An arginine projects from a helix of the target, offering a binder both a charged tip and a long stem to pack against, with valines, acidic residues and a lysine nearby. The target is the transcription regulator AsnC/Lrp ligand binding domain-containing protein from a Thorarchaeota archaeon, and the binder is an antibody Fv. Every structure and change in binding described here is computed, not measured.

Target sequence: MIVVKIFLTIKVEPNYTDTVLSQLRSFKEVSQTCLVDRGCYDIIAIIDVESFEDYRVFSVDTLAKLSHLEDYTSFITLGV

Starting design: VH: QVQLQQSGAELSKPGASVKMSCKASGYTFTNYYMHWIKQRPGQGLEWIGYIYPKFDKTEYNQNFKDKATLTADKSSSTAYMELSSLTSEDSAVYYCARLTNRSNYWGQGTTLTVSS VL: DIQLTQSPSSLAVSAGDNVTMSCKSSQSVFDSKVFLNLLAWYQQKPGQSPKLLIYWASSRASGVPDRFTGSGSGTDFTLTISRVQVEDLAIYYCHQYYKGDTFGGGTKLEIK

A model of the two together, with the target as the first chain:
């Protein structure tokens, strides 16, 4: 069984961080979230999927259409 | 075995409203966007909008913001579209569709005829 | 508000011919977050609902014959049908789903 982990850095509209965090936590693909106290982004999320193609589907069908997300950037882990 | 079953043909008068349905089966209804598309006789496809049932989030084509209202009933796995202030321009086939990256599924269409 | 322009509006060919049709977008439909062009091609046969042929500009949907090929990137996209068959009589639509949703005006394919 292969699990691909994608790290997301997420920038959220002001005052909507708790809303976006709650929405992210409702998806089974999202295994971890944390708030970022300092930096260029507001939330770090970990996405667990069986393939990078499954991440692409999740990103386009779900993440890109969430309200109050200003932007996000993905990082593919090296599997260590 | 994903299926989208739309309600039957509608005959309406100008100025009235109509509400049509799209019953989904074979998948988790709340996890996918439901799109609505208009096709007038002999014309192309025109996107109306979508609803995301998990959060009741809607988005509309600008041309349909004052015409269409999209809702969903999560307990019955059914999406609805209401069209208001009907005119002859609203006579068309209306499709519901689950449009995703790798697959999509279309209902059979609901024909609306608006006549006096 | 991304516009899609399809060309030609119609064409007629003989069975066995290869055909090519174009879809041009007013803005790029490339999503750099996933490195995909979010453009699809549909086939609508007379009296039927549309059917997905191609997603991500070049990937064939399940059950779609190898003779249907999608290509292109950014703003310029092409659907090619090799060895056209009589059952390919249809209107073909492109659809972008990068920002909002837009359908092209369609290309009608007739078989002589």

Numbering is sequential along each chain. HC and LC mark the antibody's heavy and light chains, and residues without either label belong to the target. At the start, CDR-H1 and CDR-H2 cover Lys65 and the patch around Phe27, CDR-H3 lies over Asp54, Val57 and Asp61, and the light chain surrounds that arginine, Arg56, while reaching Val60, Asp71 and Tyr72.

## Trial 1: HC 101

With HC p.Asn101Glu, predicted affinity falls. The CDR-H3 asparagine rests on Val57 and Val60 and hydrogen-bonds to Asp61. The variant cannot be placed reliably, but a carboxylate so close to Asp61 would probably be repelled.

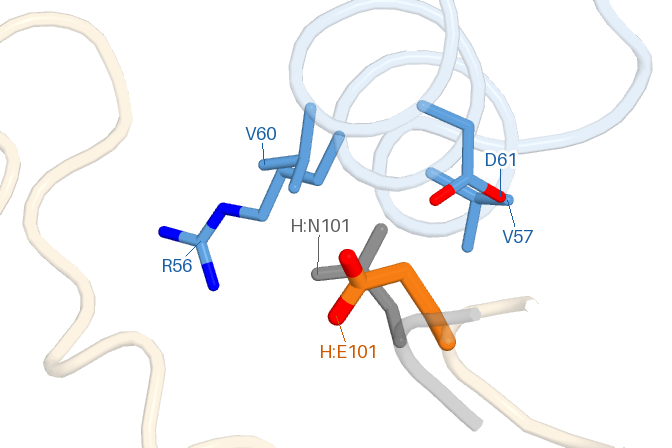
HC p.Asn101Glu is shown with the old side chain gray, the new one orange, and target residues Arg56, Val57, Val60 and Asp61 blue. Here and below, any dashes link polar atoms that lie close in one sampled model; the text counts only contacts that most of the models share.

## Trial 2: HC 50, LC 34

Pairing HC p.Tyr50Leu with LC p.Val34Leu is predicted to be strongly deleterious. The CDR-H2 tyrosine lies against Lys65, while the CDR-L1 valine touches Arg56 and hydrogen-bonds to it through its own backbone. Leucine may fit either space poorly, though no dependable structure emerges to show this.

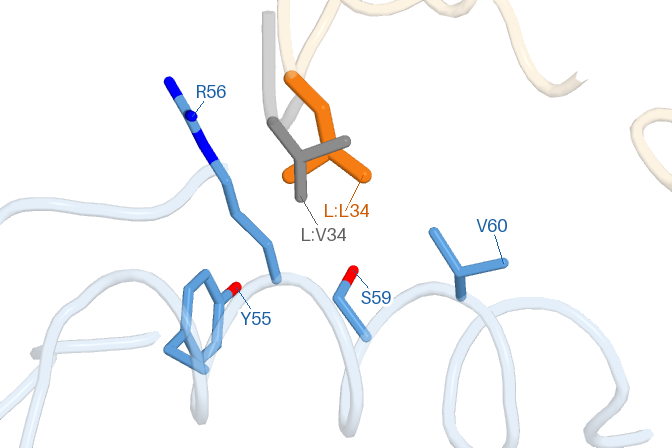
LC p.Val34Leu appears beside Tyr55, Arg56, Ser59 and Val60.

## Trial 3: HC 57, LC 36

HC p.Lys57Tyr and LC p.Leu36Phe together decrease predicted affinity sharply. The CDR-H2 lysine donates hydrogen bonds to Ser67 and the Lys65 backbone, and the CDR-L1 leucine leans on Arg56. Rigid rings might struggle to reproduce those contacts, but their placement is uncertain.

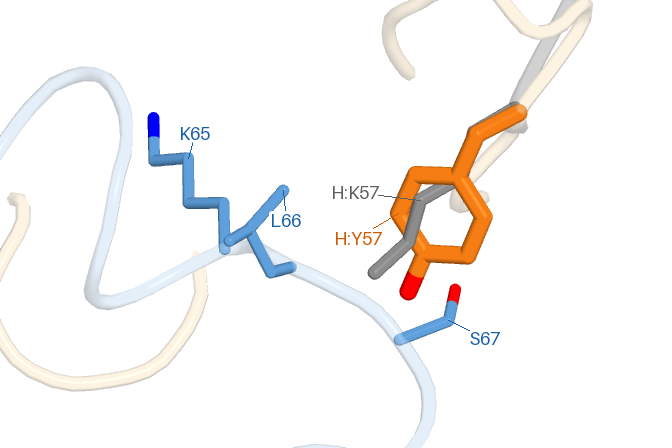
HC p.Lys57Tyr is drawn with Lys65, Leu66 and Ser67.

## Trial 4: HC 102, LC 36

When HC p.Arg102Leu accompanies LC p.Leu36Phe, predicted affinity falls steeply. The CDR-H3 arginine forms a salt bridge with Asp54 and covers Val57. Leucine cannot supply that charge, although with an unresolved complex and the phenylalanine also present, the loss cannot be assigned to it alone.

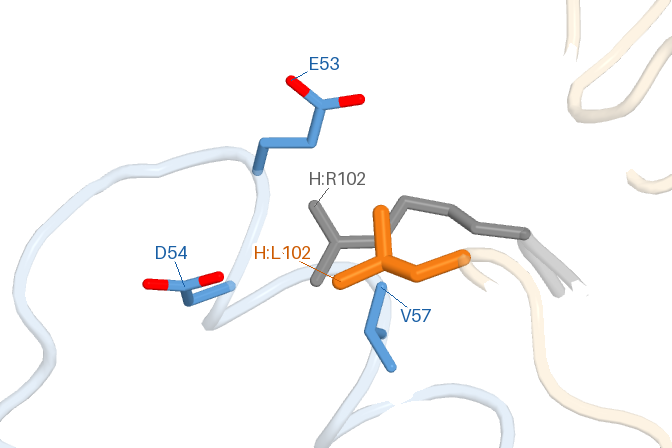
HC p.Arg102Leu is shown near Glu53, Asp54 and Val57.

## Trial 5: LC 31, LC 34

Combining LC p.Asp31Ile and LC p.Val34Leu in CDR-L1 brings a large decrease in predicted affinity. The aspartate only grazes Val60, whereas the valine engages Arg56. The new contacts are unknown. Leucine at LC 34 now features in two large losses, which is suggestive without isolating it.

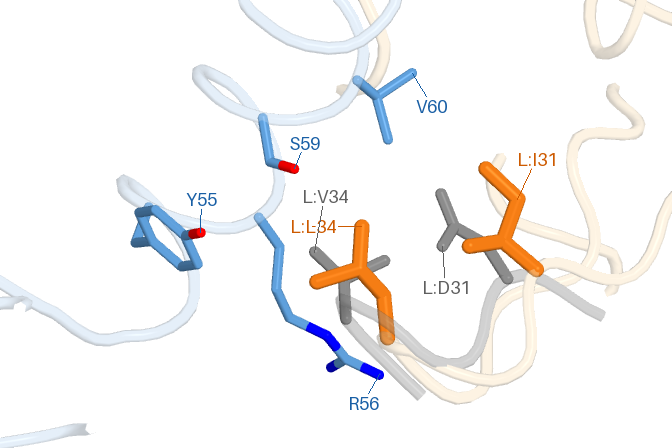
LC p.Val34Leu and LC p.Asp31Ile appear with Tyr55, Arg56, Ser59 and Val60.

## Trial 6: HC 50, HC 52

The CDR-H2 pair HC p.Tyr50Leu and HC p.Tyr52Phe is predicted to be deleterious. The first removes a ring from beside Lys65, and the second takes the hydroxyl from a residue that just brushes Phe27. Without a trustworthy model of the complex, the cause stays open.

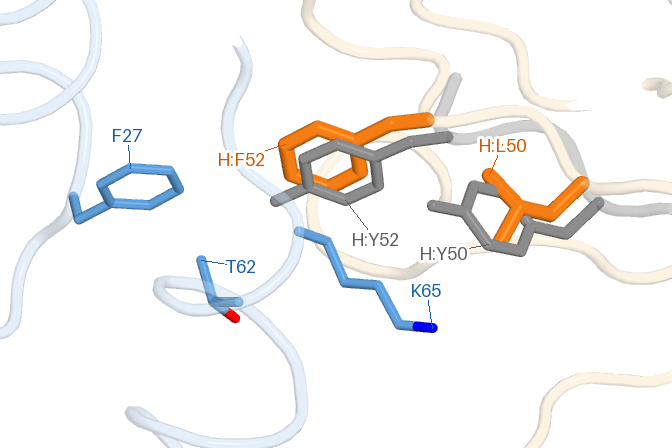
HC p.Tyr52Phe and HC p.Tyr50Leu are drawn with Phe27, Thr62 and Lys65.

## Trial 7: HC 50, HC 54

With HC p.Tyr50His and HC p.Lys54Ile, predicted affinity decreases greatly. Histidine offers Lys65 a smaller, more polar ring, and isoleucine lacks an amine to replace the antibody lysine's hydrogen bond to the Ser26 backbone. Either could matter, as the binding mode is undetermined.

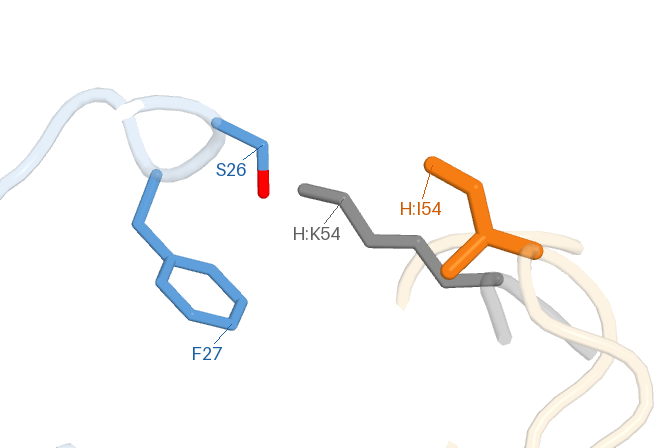
HC p.Lys54Ile is shown by Ser26 and Phe27, with the variant laid onto the earlier design's pose.

## Trial 8: LC 33, LC 36

Introducing LC p.Lys33Trp and LC p.Leu36Tyr makes predicted affinity fall sharply. The CDR-L1 lysine pairs with Asp71 and rests against Tyr72, and the leucine touches Arg56. Lost charge or added bulk may be responsible, but the variant has no convincing placement. The starting sequence remains the best design so far.

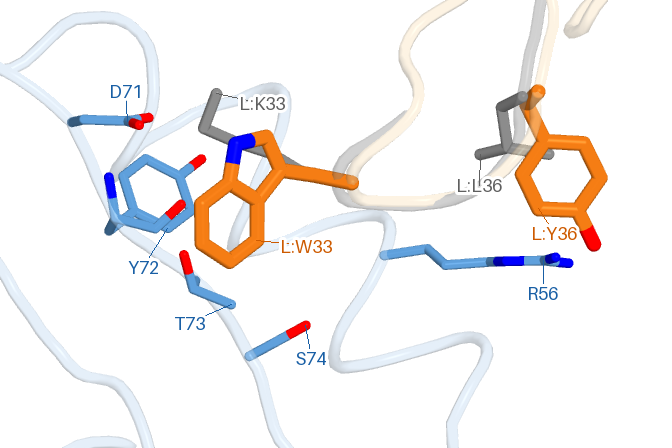
LC p.Leu36Tyr and LC p.Lys33Trp are superimposed on the earlier design's pose, near Arg56, Asp71 and Tyr72.

## Trial 9: HC 32, LC 33

With HC p.Tyr32Phe and LC p.Lys33His, predicted affinity rises. Histidine gives up the salt bridge but hydrogen-bonds to both Asp71 and the Tyr72 backbone, while still lying against Tyr72. A compact polar ring plausibly suits this strand. HC 32, in CDR-H1, makes no lasting target contact before or after, though an indirect contribution is possible. Both mutations are carried forward.

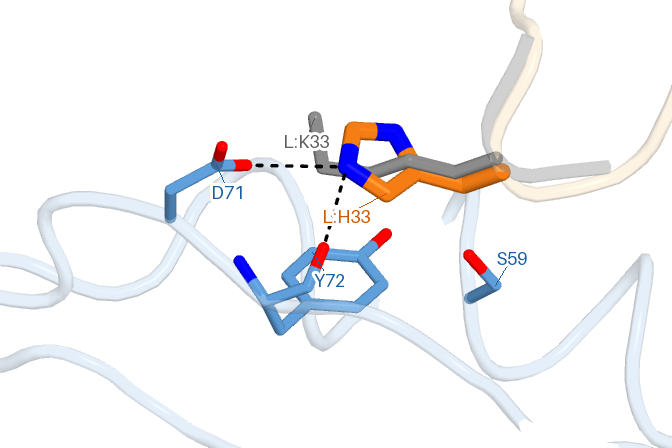
LC p.Lys33His appears with Ser59, Asp71 and Tyr72.

## Trial 10: HC 55, LC 33

HC p.Phe55Asn with LC p.His33Ile is predicted to be strongly deleterious. The CDR-H2 phenylalanine nestles among Gln23, Phe27 and Leu66. The variant's geometry is unreliable, but the chemistry suggests two costs: asparagine offers little nonpolar surface, and the isoleucine side chain cannot hydrogen-bond to Asp71 or Tyr72.

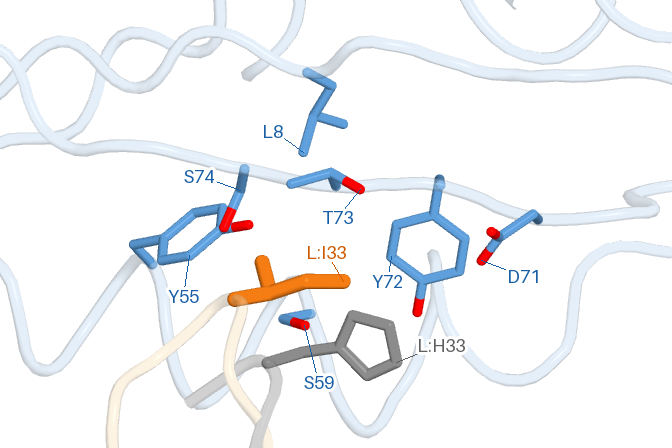
LC p.His33Ile is shown among target residues including Ser59, Asp71, Tyr72 and Ser74.

## Trial 11: HC 33

HC p.Tyr33Leu alone increases predicted affinity greatly. This CDR-H1 position touches Lys65 with either side chain, but its surroundings change: HC Tyr52 replaces HC Tyr50 against Lys65, and LC Val34 now meets Val60. The smaller leucine probably lets the loops settle more snugly onto the helix. It joins the best design so far.

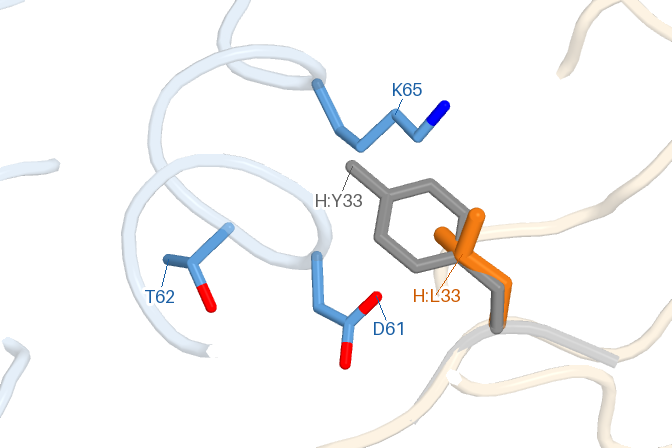
HC p.Tyr33Leu is drawn beside Asp61, Thr62 and Lys65.

## Trial 12: HC 52

After HC p.Tyr52Ser, predicted affinity decreases. The tyrosine lies against Lys65, whereas serine keeps no steady hold on the target. This suggests that the position needs enough reach and surface to cover the lysine's aliphatic stem.

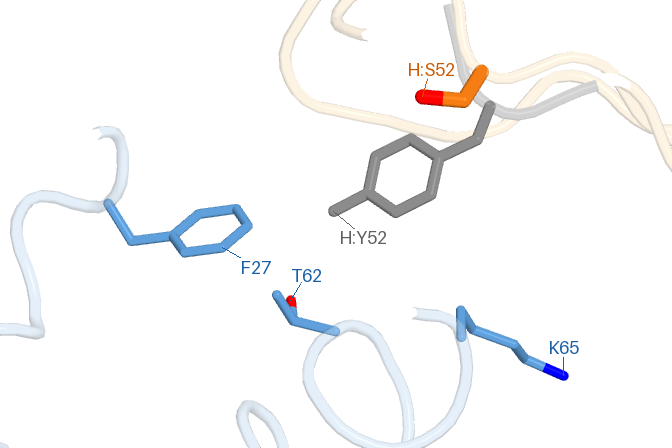
HC p.Tyr52Ser appears with Phe27, Thr62 and Lys65.

## Trial 13: HC 55, HC 102

HC p.Phe55Tyr and HC p.Arg102Gln produce a large fall in predicted affinity. Tyrosine adds hydrogen bonds to Ser26 and the Gln23 backbone but leaves Leu66, and HC Lys54 stops packing against Ser26 and Phe27. Glutamine keeps the Val57 contact but forfeits the Asp54 salt bridge. The new hydrogen bonds apparently cannot repay the combined loss of packing and charge pairing.

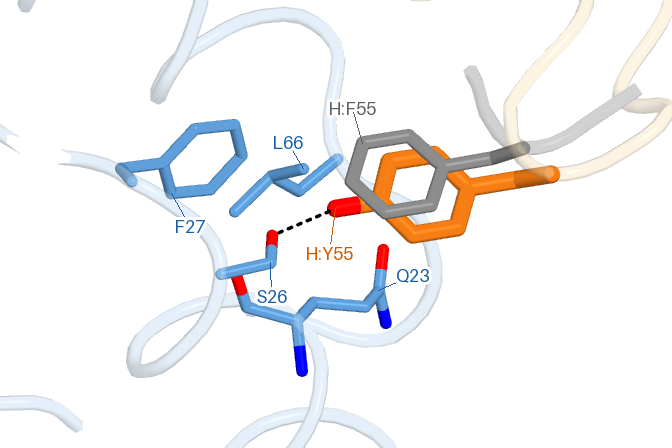
HC p.Phe55Tyr is shown with Gln23, Ser26, Phe27 and Leu66.

## Trial 14: HC 101, LC 35

Pairing HC p.Asn101Ser with LC p.Phe35Gly is predicted to be beneficial. Serine loses the packing against Val57 and Val60 but hydrogen-bonds to Asp61 through both backbone and side chain, a familiar way to hold a carboxylate. LC 35, in CDR-L1, only skims Arg56 in either form, and HC Lys54 loses its packing against Ser26. The gain could reflect the Asp61 bonds, a loop relaxed by glycine, or both. The two mutations are kept.

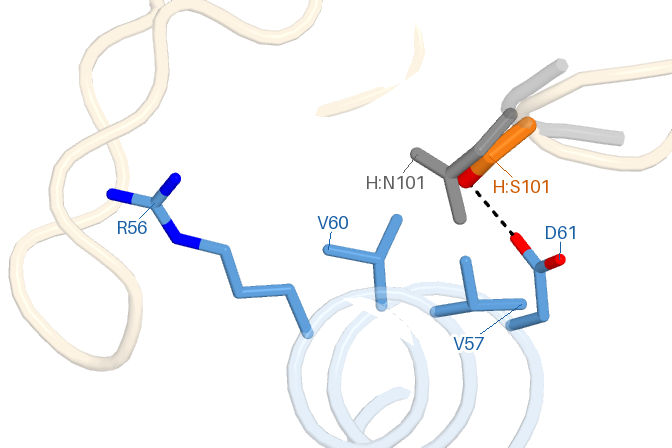
HC p.Asn101Ser is drawn with Arg56, Val57, Val60 and Asp61.

## Trial 15: HC 55, LC 36

With HC p.Phe55Gly and LC p.Leu36Met, predicted affinity falls steeply. Methionine preserves the Arg56 contact, while glycine abandons Gln23, Phe27 and Leu66, making it the likelier cause. HC Lys54 shifts its hydrogen bond from the Ser26 backbone to the side chain. New contacts from HC Tyr52 to Leu66 and HC Arg102 to Glu53 do not compensate.

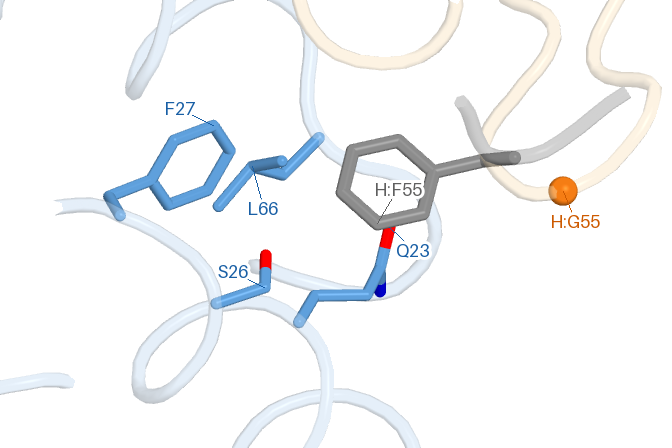
HC p.Phe55Gly appears beside Gln23, Ser26, Phe27 and Leu66.

## Trial 16: HC 52, LC 36

HC p.Tyr52Trp plus LC p.Leu36Glu is predicted to be roughly neutral. Tryptophan extends the Lys65 contact to Phe27, Thr62 and Leu66, glutamate adds a salt bridge to Arg56, and LC Trp56 trades Glu53 for Val60. The richer contacts do not explain the result, although the cost of desolvating glutamate might offset them. Neither mutation is retained.

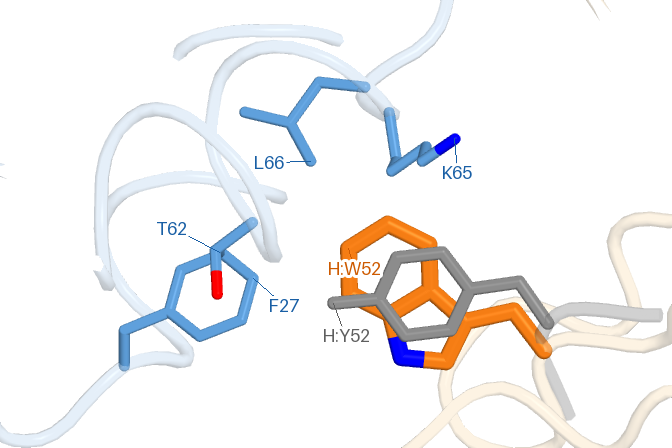
HC p.Tyr52Trp is shown with Phe27, Thr62, Lys65 and Leu66.

## Trial 17: HC 55, LC 31

Together, HC p.Phe55Leu and LC p.Asp31Arg decrease predicted affinity. Leucine keeps Gln23 but misses Phe27 and Leu66. LC 31 remains peripheral, grazing Ala64 instead of Val60, yet nearby LC His33 loses its hydrogen bonds to Asp71 and Tyr72. Either disturbance could account for the decline.

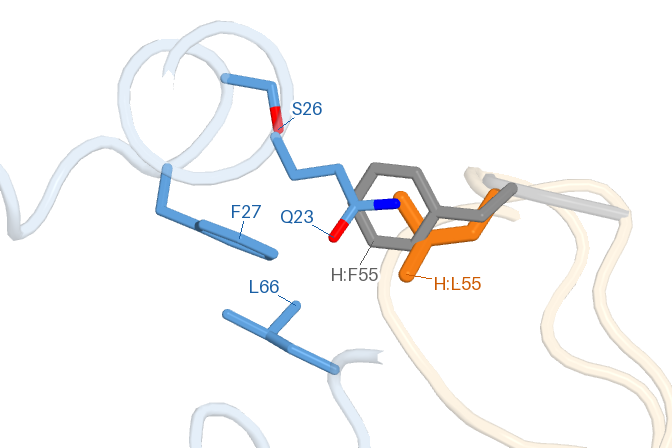
HC p.Phe55Leu is drawn near Gln23, Ser26, Phe27 and Leu66.

## The resulting design

The overall best comes from trial 14 and carries HC p.Tyr32Phe, HC p.Tyr33Leu, HC p.Asn101Ser, LC p.Lys33His and LC p.Phe35Gly. Its predicted affinity is far above that of the start, and its interface is confidently modelled.

Final design: VH: QVQLQQSGAELSKPGASVKMSCKASGYTFTNFLMHWIKQRPGQGLEWIGYIYPKFDKTEYNQNFKDKATLTADKSSSTAYMELSSLTSEDSAVYYCARLTSRSNYWGQGTTLTVSS VL: DIQLTQSPSSLAVSAGDNVTMSCKSSQSVFDSHVGLNLLAWYQQKPGQSPKLLIYWASSRASGVPDRFTGSGSGTDFTLTISRVQVEDLAIYYCHQYYKGDTFGGGTKLEIK

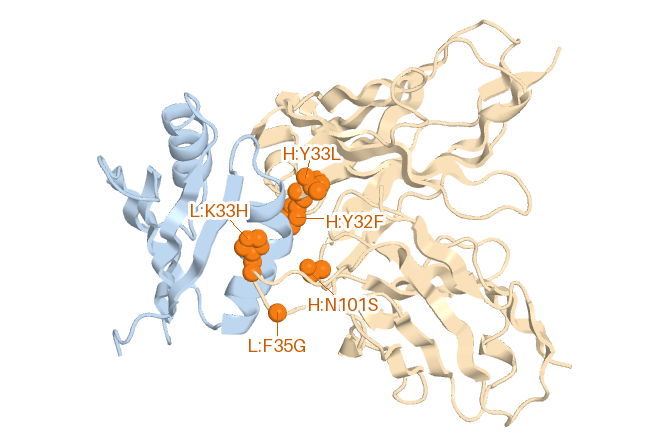
The whole final complex shows the target in pale blue and the binder in pale orange, with side chains that differ from the start as orange spheres.

## What the target asks of a binder

Around Lys65, the predictions favor leucine at HC 33 and an aromatic ring at HC 52, both preferences supported by single mutations. At Asp61 they favor a small, neutral hydrogen-bond donor at HC 101, such as serine, and disfavor glutamate.

The remaining preferences are inferred from paired mutations: phenylalanine at HC 55 for the Gln23, Phe27 and Leu66 patch, arginine at HC 102 opposite Asp54, and histidine at LC 33 against Asp71 and Tyr72. The favored designs also keep LC Val34, LC Leu36 and LC Trp56 around Arg56, and HC Lys54 and HC Lys57 bonded to the target backbone. LC Leu38 and LC Tyr97 cover Val60 but, like LC Trp56, are never varied.

The predictions argue against shrinking HC 52 to serine or removing the ring at HC 55 and, more tentatively, against leucine at LC 34, aromatics at LC 36 and replacing HC Tyr50. Extra hydrogen bonds or salt bridges do not by themselves guarantee higher predicted affinity.